Shaping a nanobody to fit an mRNA interferase

How does a binder grip a surface made largely of loops and short stretches of strand? This site on an mRNA interferase from Streptosporangiaceae mixes exposed backbone, which needs hydrogen-bond partners, with greasy side chains and acidic groups. A binder has to make up for the water it displaces from the polar atoms while fitting around the rest.

The target sequence: MLELRRGDIVYVFLHGRVGFERNDDHYVNGRPALVIQNDGGNSRRSQTIVATLTGARAYKNKPTQVLVGKEELGAGGKDSVIDCGDILTIDRRRINECMGVWASLSPSTMRAVDAALQKSLALPRTS

The starting nanobody: DVQLVESGGGLVQPGGSLRLSCAASESIFRNHAMAWYRQGPGEQRELVAVIAVSGEAEYADSVKGRFTISRDNAKNMVYLLMSNLRPEDTAVYYCNRRNRDPWGQGTQVTVSS

Computed backbone of the complex, before any changes:
Amino acid sequence: MLELRRGDIVYVFLHGRVGFERNDDHYVNGRPALVIQNDGGNSRRSQTIVATLTGARAYKNKPTQVLVGKEELGAGGKDSVIDCGDILTIDRRRINECMGVWASLSPSTMRAVDAALQKSLALPRTS
Amino acid sequence: DVQLVESGGGLVQPGGSLRLSCAASESIFRNHAMAWYRQGPGEQRELVAVIAVSGEAEYADSVKGRFTISRDNAKNMVYLLMSNLRPEDTAVYYCNRRNRDPWGQGTQVTVSS
């Protein structure tokens, strides 16, 4: 079983989704996703909470989006957008263990993610 | 307790080859993509290559076609085969599970006439 931490990038299988819900079409290894659940939940639950990633072409400068450079995601990877409007609770069995924990985001990128989540969920600013 | 040990560096002429090895503890290695980084004199540490648990690999543009990353999951080993080495490849090379503590001491590669 993978040890997950908030800020980890994993690949997830999202088959069986409907309508405009994000799925893993076009993603042989599953869709890249950011673990956003707190580590207490990550250590105890069979489920985790993720925000999906998509290509940088989808960036529209929304306060709910965070650009992540290819330097942080992979040596030959692509610039991506973390879509904090696309938050999912998933069973851990959806995680592609053959890919494993692919990357972990920097604290500065995670602070941008925190701000985007606050905006997406209409949470009050805490600082 | 040493949990990452890089080895295999040395002095080599331009155009030469070296194979770097990294021994990692199971707790660092298991279920993680592993990577090689390098840091030249006065430079920041940069990502060179990444390998998934399954063996799928990605490379920085500067080394693509010359370097090959591989892993042995049974032995908790990661390797970097470096070919056609150039003076700009001179650096201390580190293996890691994607920029997370702990780091090893690294292994020096020097490419010089």
């Amino acid at each position: 079983m993978l040890e997950l931490r908030r800020g980890d990038i994993v690949y997830v299988f999202l088959h069986g989704r409907v309508g405009f819900e994000r799925n893993d079409d076009h993603y042989v290894n599953g869709r890249p996703a950011l673990v956003i659940q707190n580590d207490g939940g990550n250590s105890r639950r069979s489920q985790t909470i993720v925000a999906t990633l998509t290509g940088a072409r989808a960036y529209k400068n929304k306060p709910t989006q965070v650009l992540v450079g290819k330097e942080e995601l992979g040596a030959g990877g692509k610039d991506s957008v973390i879509d904090c409007g696309d938050i999912l609770t998933i069973d851990r069995r959806r995680i592609n263990e053959c890919m494993g924990v692919w990357a972990s985001l920097s604290p500065s990128t995670m602070r941008a993610v925190d701000a985007a989540l606050q905006k997406s969920l209409a949470l009050p600013r805490t600082s | 307790d040493v949990q990452l040990v890089e080895s295999g560096g040395g002095l080599v002429q331009p155009g030469g080859s070296l194979r770097l090895s990294c021994a990692a503890s199971e707790s660092i290695f298991r279920n993680h993509a592993m990577a090689w980084y390098r840091q030249g004199p006065g430079e920041q540490r940069e990502l060179v290559a990444v390998i998934a648990v399954s063996g799928e690999a990605e490379y920085a543009d500067s080394v693509k076609g010359r370097f090959t990353i591989s892993r042995d999951n049974a032995k908790n080993m990661v390797y970097l085969l470096m070919s056609n080495l150039r003076p700009e490849d001179t650096a201390v090379y580190y293996c890691n599970r994607r920029n997370r503590d702990p780091w090893g001491q690294g292994t020096q590669v020097t490419v010089s006439s």

The structures and binding effects described here are computed predictions, and however believable, none has been measured. Residues are numbered sequentially along each chain, without an antibody numbering scheme.

In the starting model, the nanobody's CDR1 loop makes backbone hydrogen bonds with target V101, CDR2 lies against target C98, M99 and W102, and CDR3 reaches target A103 and S104. Each trial alters the best design so far, called the current lead.

What does A to Y at position 52 do? It is predicted to diminish binding. The CDR2 alanine rests against target M99 and W102, whereas the tyrosine variant has no reliable placement on the target. Its ring may need more room than those residues leave.

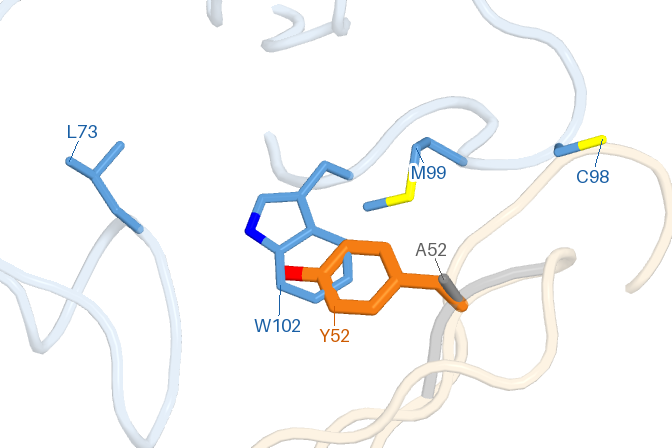
A to Y at position 52 is overlaid on the earlier pose, with the old side chain gray, the new one orange and target L73, C98, M99 and W102 blue. Each close-up shows one of several predicted models, with close polar atoms joined by dashes; the discussion ignores those that don't recur across predictions.

How about A to V at position 33? This ranks lower than the starting design. In CDR1, A33 bonds to the backbone of target V101 and touches target W102. With valine the binding arrangement is uncertain, perhaps because a branched side chain holds the backbones apart.

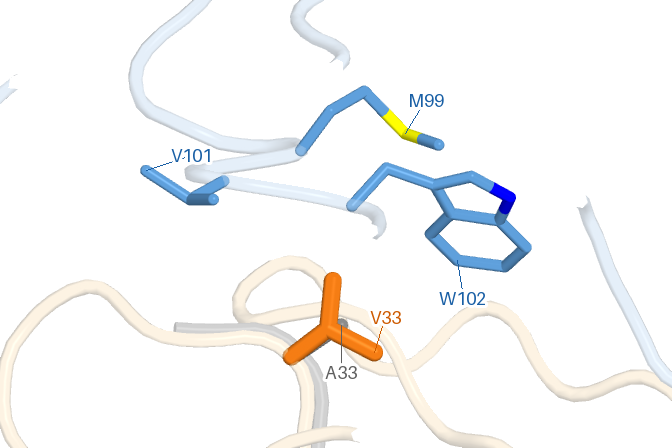
A to V at position 33 is laid onto the earlier pose beside target M99, V101 and W102.

What follows from R to F at position 98? The replacement is expected to hurt. The CDR3 arginine donates a hydrogen bond to the backbone of target W102 and leans on target A103. A phenyl ring cannot supply that bond, but without a dependable model of the variant complex, the cause stays open.

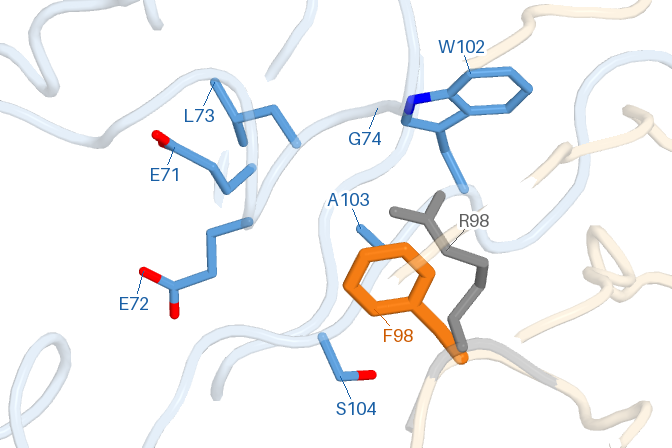
R to F at position 98 is superimposed on the earlier pose near target W102, A103 and S104.

Does S to M at position 54 make a difference? It is predicted to boost binding greatly, and the variant becomes the current lead. Serine and methionine both touch target C98 and share a backbone hydrogen bond with it, so the contacts do not explain the gain. Possibly the longer, nonpolar side chain covers the cysteine better.

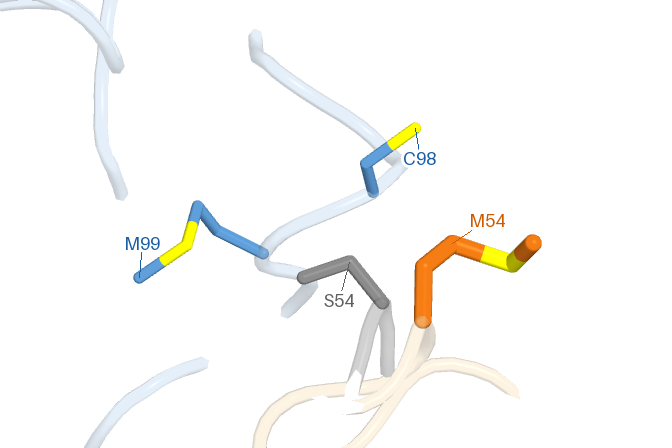
S to M at position 54 appears with target C98 and M99.

What happens with E to R at position 58 together with N to T at position 99? The pair comes out ahead in the prediction, and both are carried forward. Binder R58 keeps the glutamate's contact with target W102 and adds a hydrogen bond to target Y11. Binder T99 grazes target S104, where asparagine has no lasting contact, and neighboring binder R98 gains a backbone bond to that serine. The new bonds plausibly help, though neither replacement can be credited alone.

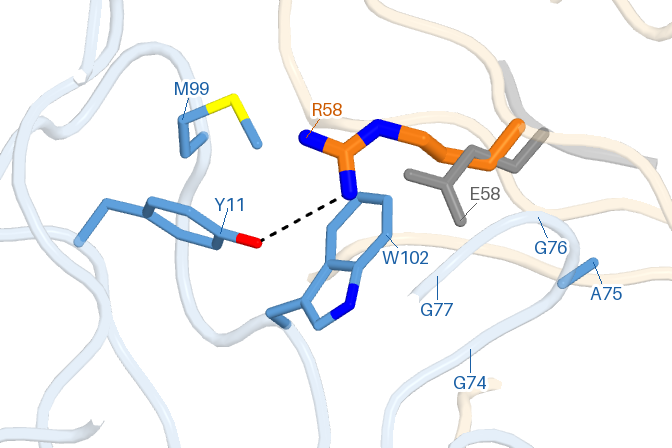
E to R at position 58 is shown with target Y11, W102 and the G74 to G77 stretch.

And N to W at position 31? Predicted binding is essentially unchanged, so asparagine stays. Both residues touch target L2 and bond to the backbone of target V101. Tryptophan also reaches target M1 and E97, but the backbone bond between binder R98 and target S104 disappears. The gain and loss may cancel.

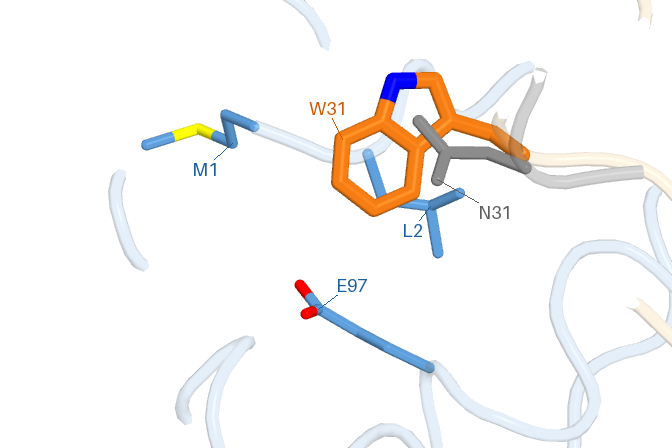
N to W at position 31 is drawn beside target M1, L2 and E97.

How does R to V at position 98 fare? The modelled interaction gets stronger, and valine joins the current lead. Arginine's hydrogen bonds to the backbone of target E72, L73 and W102 are given up, while the contact with target A103 and the backbone bond to target S104 survive. Binder V50 also settles against target G74 and A75. Valine is compact and favors an extended backbone, which may suit pairing with this strand and let the surfaces sit closer.

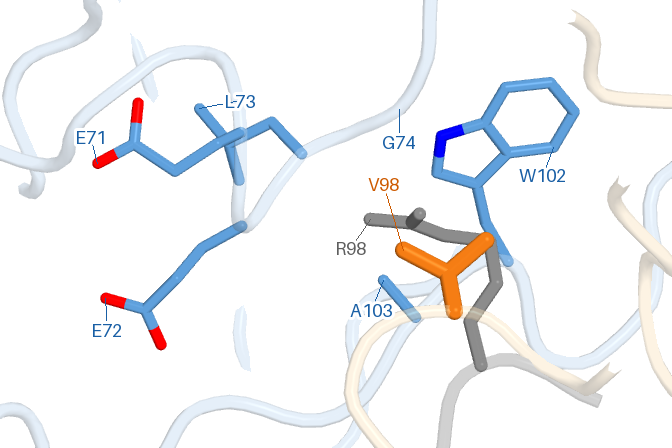
R to V at position 98 appears among target E72, L73, W102 and A103.

What about H to W at position 32? It ranks far lower. The binder's histidine lies against target V101, between the CDR1 residues that bond to that valine's backbone. The tryptophan variant cannot be placed with any certainty, suggesting that the larger ring disturbs this close approach.

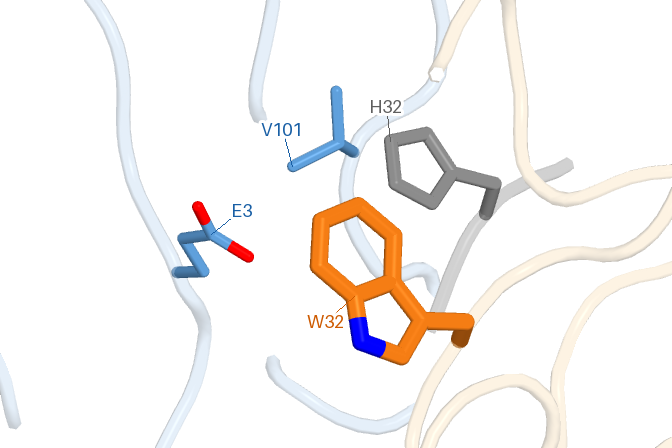
H to W at position 32 is shown with target E3 and V101.

Where does V to Y at position 53 leave the design? It comes out behind in the prediction. Valine touches target M99 and makes a backbone bond with target C98. Tyrosine loses both and bonds to the backbone of target M99 instead, which hints that the loop shifts to accommodate the ring.

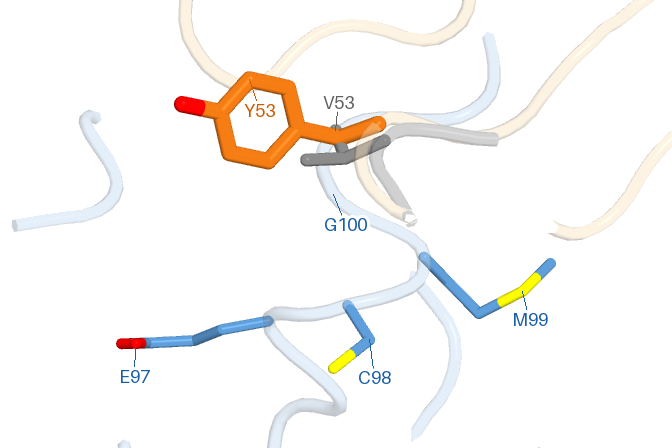
V to Y at position 53 is drawn with target E97, C98, M99 and G100.

What comes of combining A to T at position 33 with R to L at position 58? Together they are expected to hurt badly, and no trustworthy complex emerges. Threonine puts a branch where alanine meets target V101 and W102, and leucine cannot reproduce arginine's hydrogen bond to target Y11. Either or both could be responsible.

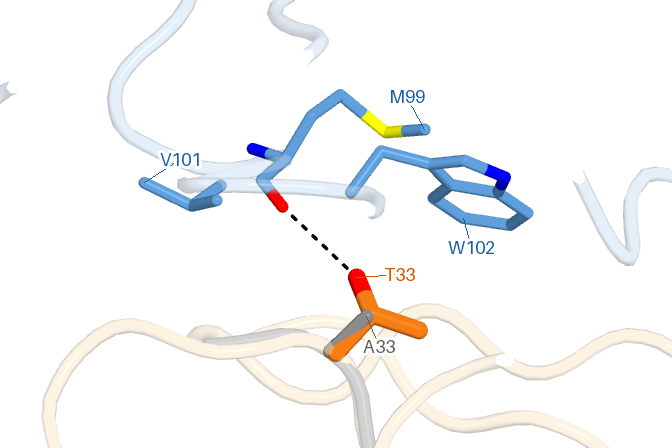
A to T at position 33 appears beside target M99, V101 and W102.

Does Y to F at position 59 matter? The prediction stays about level, and tyrosine is retained. Either ring only brushes target A75 and G76, so the hydroxyl that distinguishes them seems to contribute little at this interface.

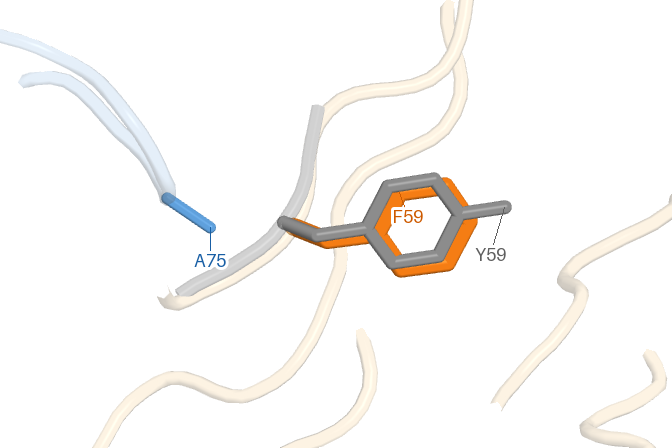
Y to F at position 59 is shown near target A75.

What is the effect of A to Y at position 33? It is predicted to diminish binding sharply. Alanine fits against target W102 while bonding to the backbone of target V101, but the tyrosine variant finds no convincing binding mode. A space suited to a methyl group probably cannot take a ring.

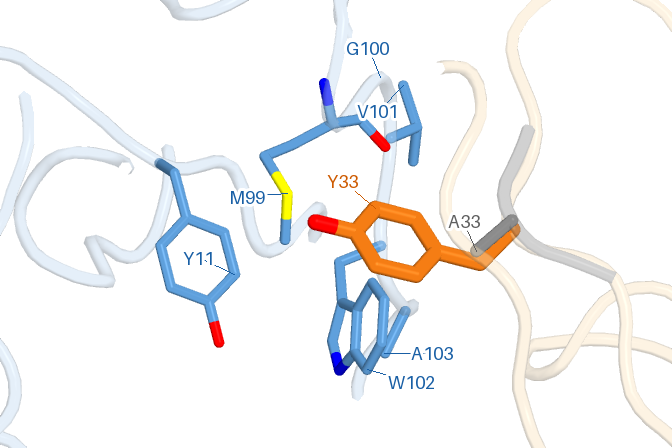
A to Y at position 33 is overlaid on the earlier pose with target Y11, M99, V101 and W102.

How do V to Y at position 98 and T to Y at position 99 perform together? The modelled interaction gets much weaker. Binder Y98 touches target A103 and S104 but lacks valine's backbone bond to the serine. Binder Y99 rests on target E71, where threonine only skims target E71, E72 and S104. The added packing may be a poor trade for backbone pairing, although the replacements' effects cannot be separated.

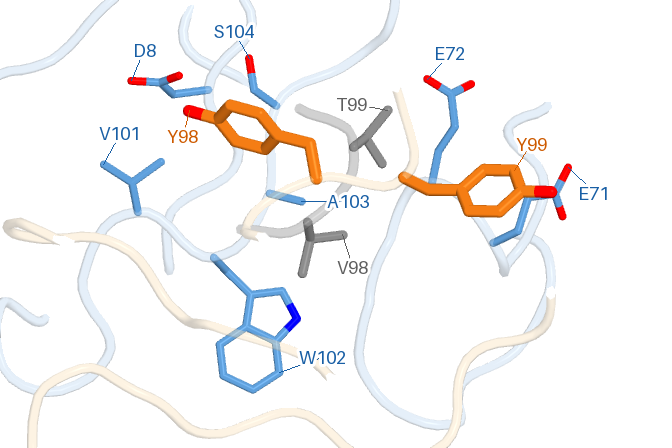
V to Y at position 98 and T to Y at position 99 appear with target E71, E72, A103 and S104.

And A to W at position 33? This falls far behind in the prediction. Alanine's fit against target V101 and W102 gives way to an unresolved complex. As with valine and tyrosine here, crowding is the likely reason.

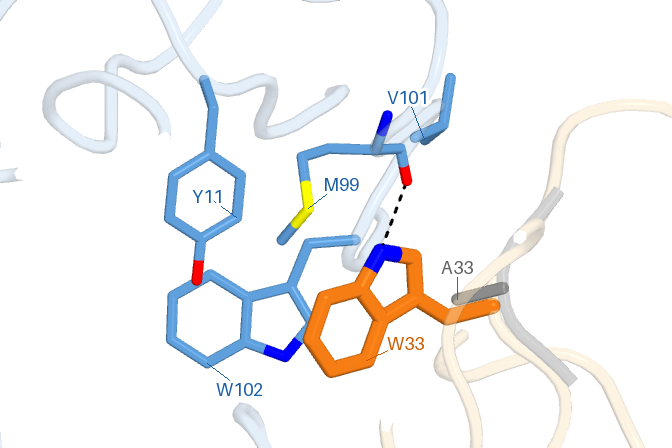
A to W at position 33 is drawn with target Y11, M99, V101 and W102.

What do A to P at position 52 and V to I at position 53 bring? The pair ranks about even with the current lead and is not adopted. Proline preserves alanine's contacts with target M99 and W102. Isoleucine keeps the backbone bond to target C98 but touches target G100 instead of M99, and binder E56 also loses contact with that methionine. The loop seems to tolerate modest reshaping while its backbone bonding holds.

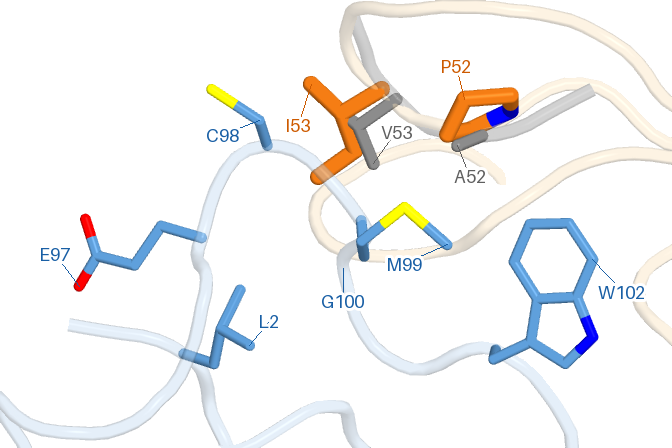
A to P at position 52 and V to I at position 53 are shown with target C98, M99, G100 and W102.

How does the interface respond to V to W at position 50? The replacement is expected to hurt considerably. Valine nestles against target G74, A75 and W102, and with tryptophan the nanobody has no well-defined position. Both side chains are hydrophobic, so bulk is the more probable difficulty.

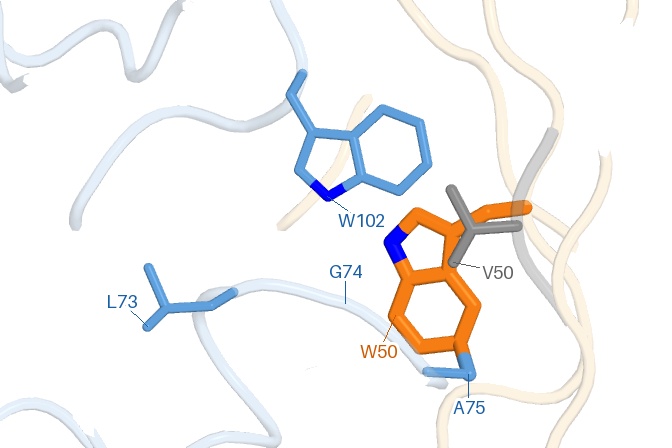
V to W at position 50 appears among target L73, G74, A75 and W102.

What about V to K at position 98? Lysine ranks lower. It keeps the contact with target A103 and the backbone bond to target S104, and even adds contacts with target L73 and G74, so the contacts alone do not explain the drop. Partly burying a flexible, charged side chain without a salt bridge may cost more than it returns.

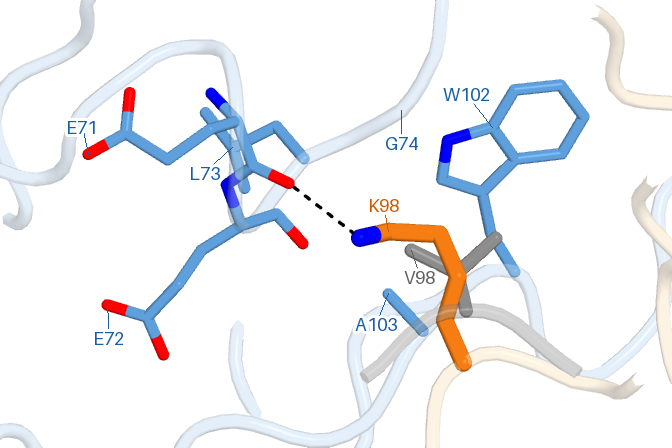
V to K at position 98 is drawn with target L73, G74, W102 and A103.

Does A to V at position 52 change things? The modelled interaction gets far weaker. Alanine's seat against target M99 and W102 is replaced by no clear arrangement at all. Since tyrosine also does poorly while proline is tolerated in a paired replacement, this spot may accept only side chains held close to the backbone.

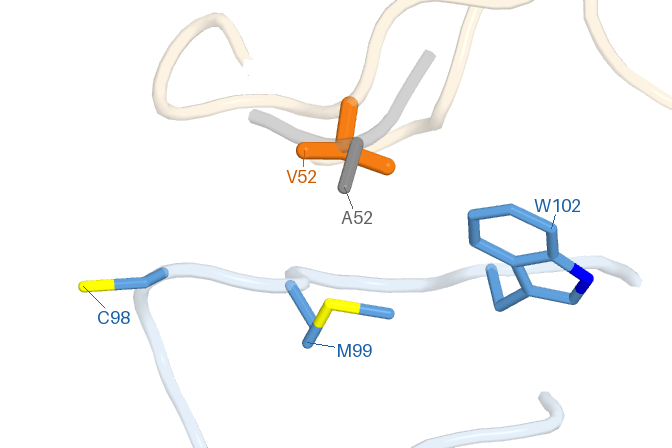
A to V at position 52 is shown beside target C98, M99 and W102.

What results from H to L at position 32? It is predicted to diminish binding greatly. Leucine touches target V101 just as histidine does, but binder V53 loses its contact with target M99. That small difference hardly explains so large a drop. With tryptophan also doing poorly, histidine's particular shape or polarity may help organize the loops.

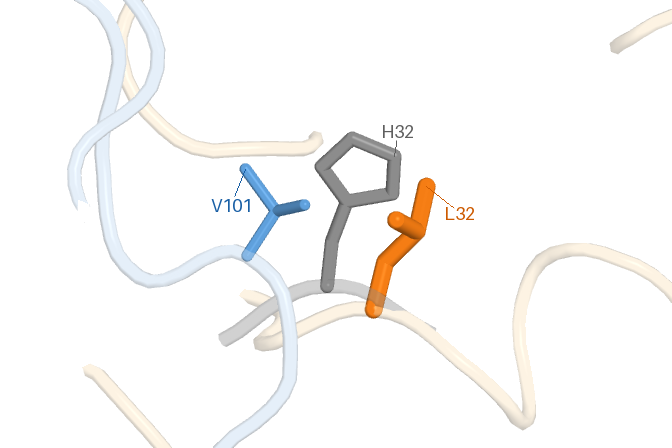
H to L at position 32 appears with target V101.

The best design overall carries S to M at position 54, E to R at position 58, R to V at position 98 and N to T at position 99. It ranks far higher than the start, and its interface is predicted with confidence.

Its sequence: DVQLVESGGGLVQPGGSLRLSCAASESIFRNHAMAWYRQGPGEQRELVAVIAVMGEARYADSVKGRFTISRDNAKNMVYLLMSNLRPEDTAVYYCNRVTRDPWGQGTQVTVSS

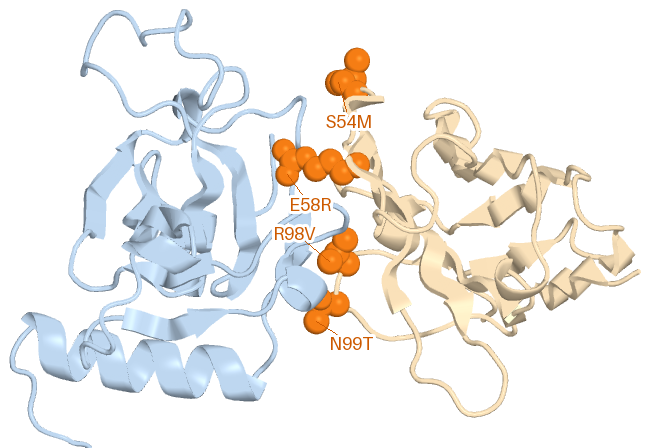
The whole final complex shows the target in pale blue and the binder in pale orange, with side chains that differ from the start as orange spheres.

So what does this target want from a binder? The predictions favor backbone pairing supported by close-fitting side chains. Binder positions 31 and 33 pair with target V101, positions 53 and 54 with target C98, and position 98 with target S104. Around target W102, they favor compact nonpolar binder residues: A33, V50 and A52. They also favor keeping binder H32, a branched aliphatic residue at 53, and valine over long charged residues at 98.

Longer side chains find a place at binder position 54, where methionine gives the largest predicted gain, and at 58, where arginine reaches target Y11, although its benefit is seen only alongside binder T99. The models argue against branching or bulk at binder positions 33 and 52, and against large aromatic residues at 32, 50, 53 and 98. Touching more of the target is not enough, and the favored designs keep their backbone hydrogen bonds in place.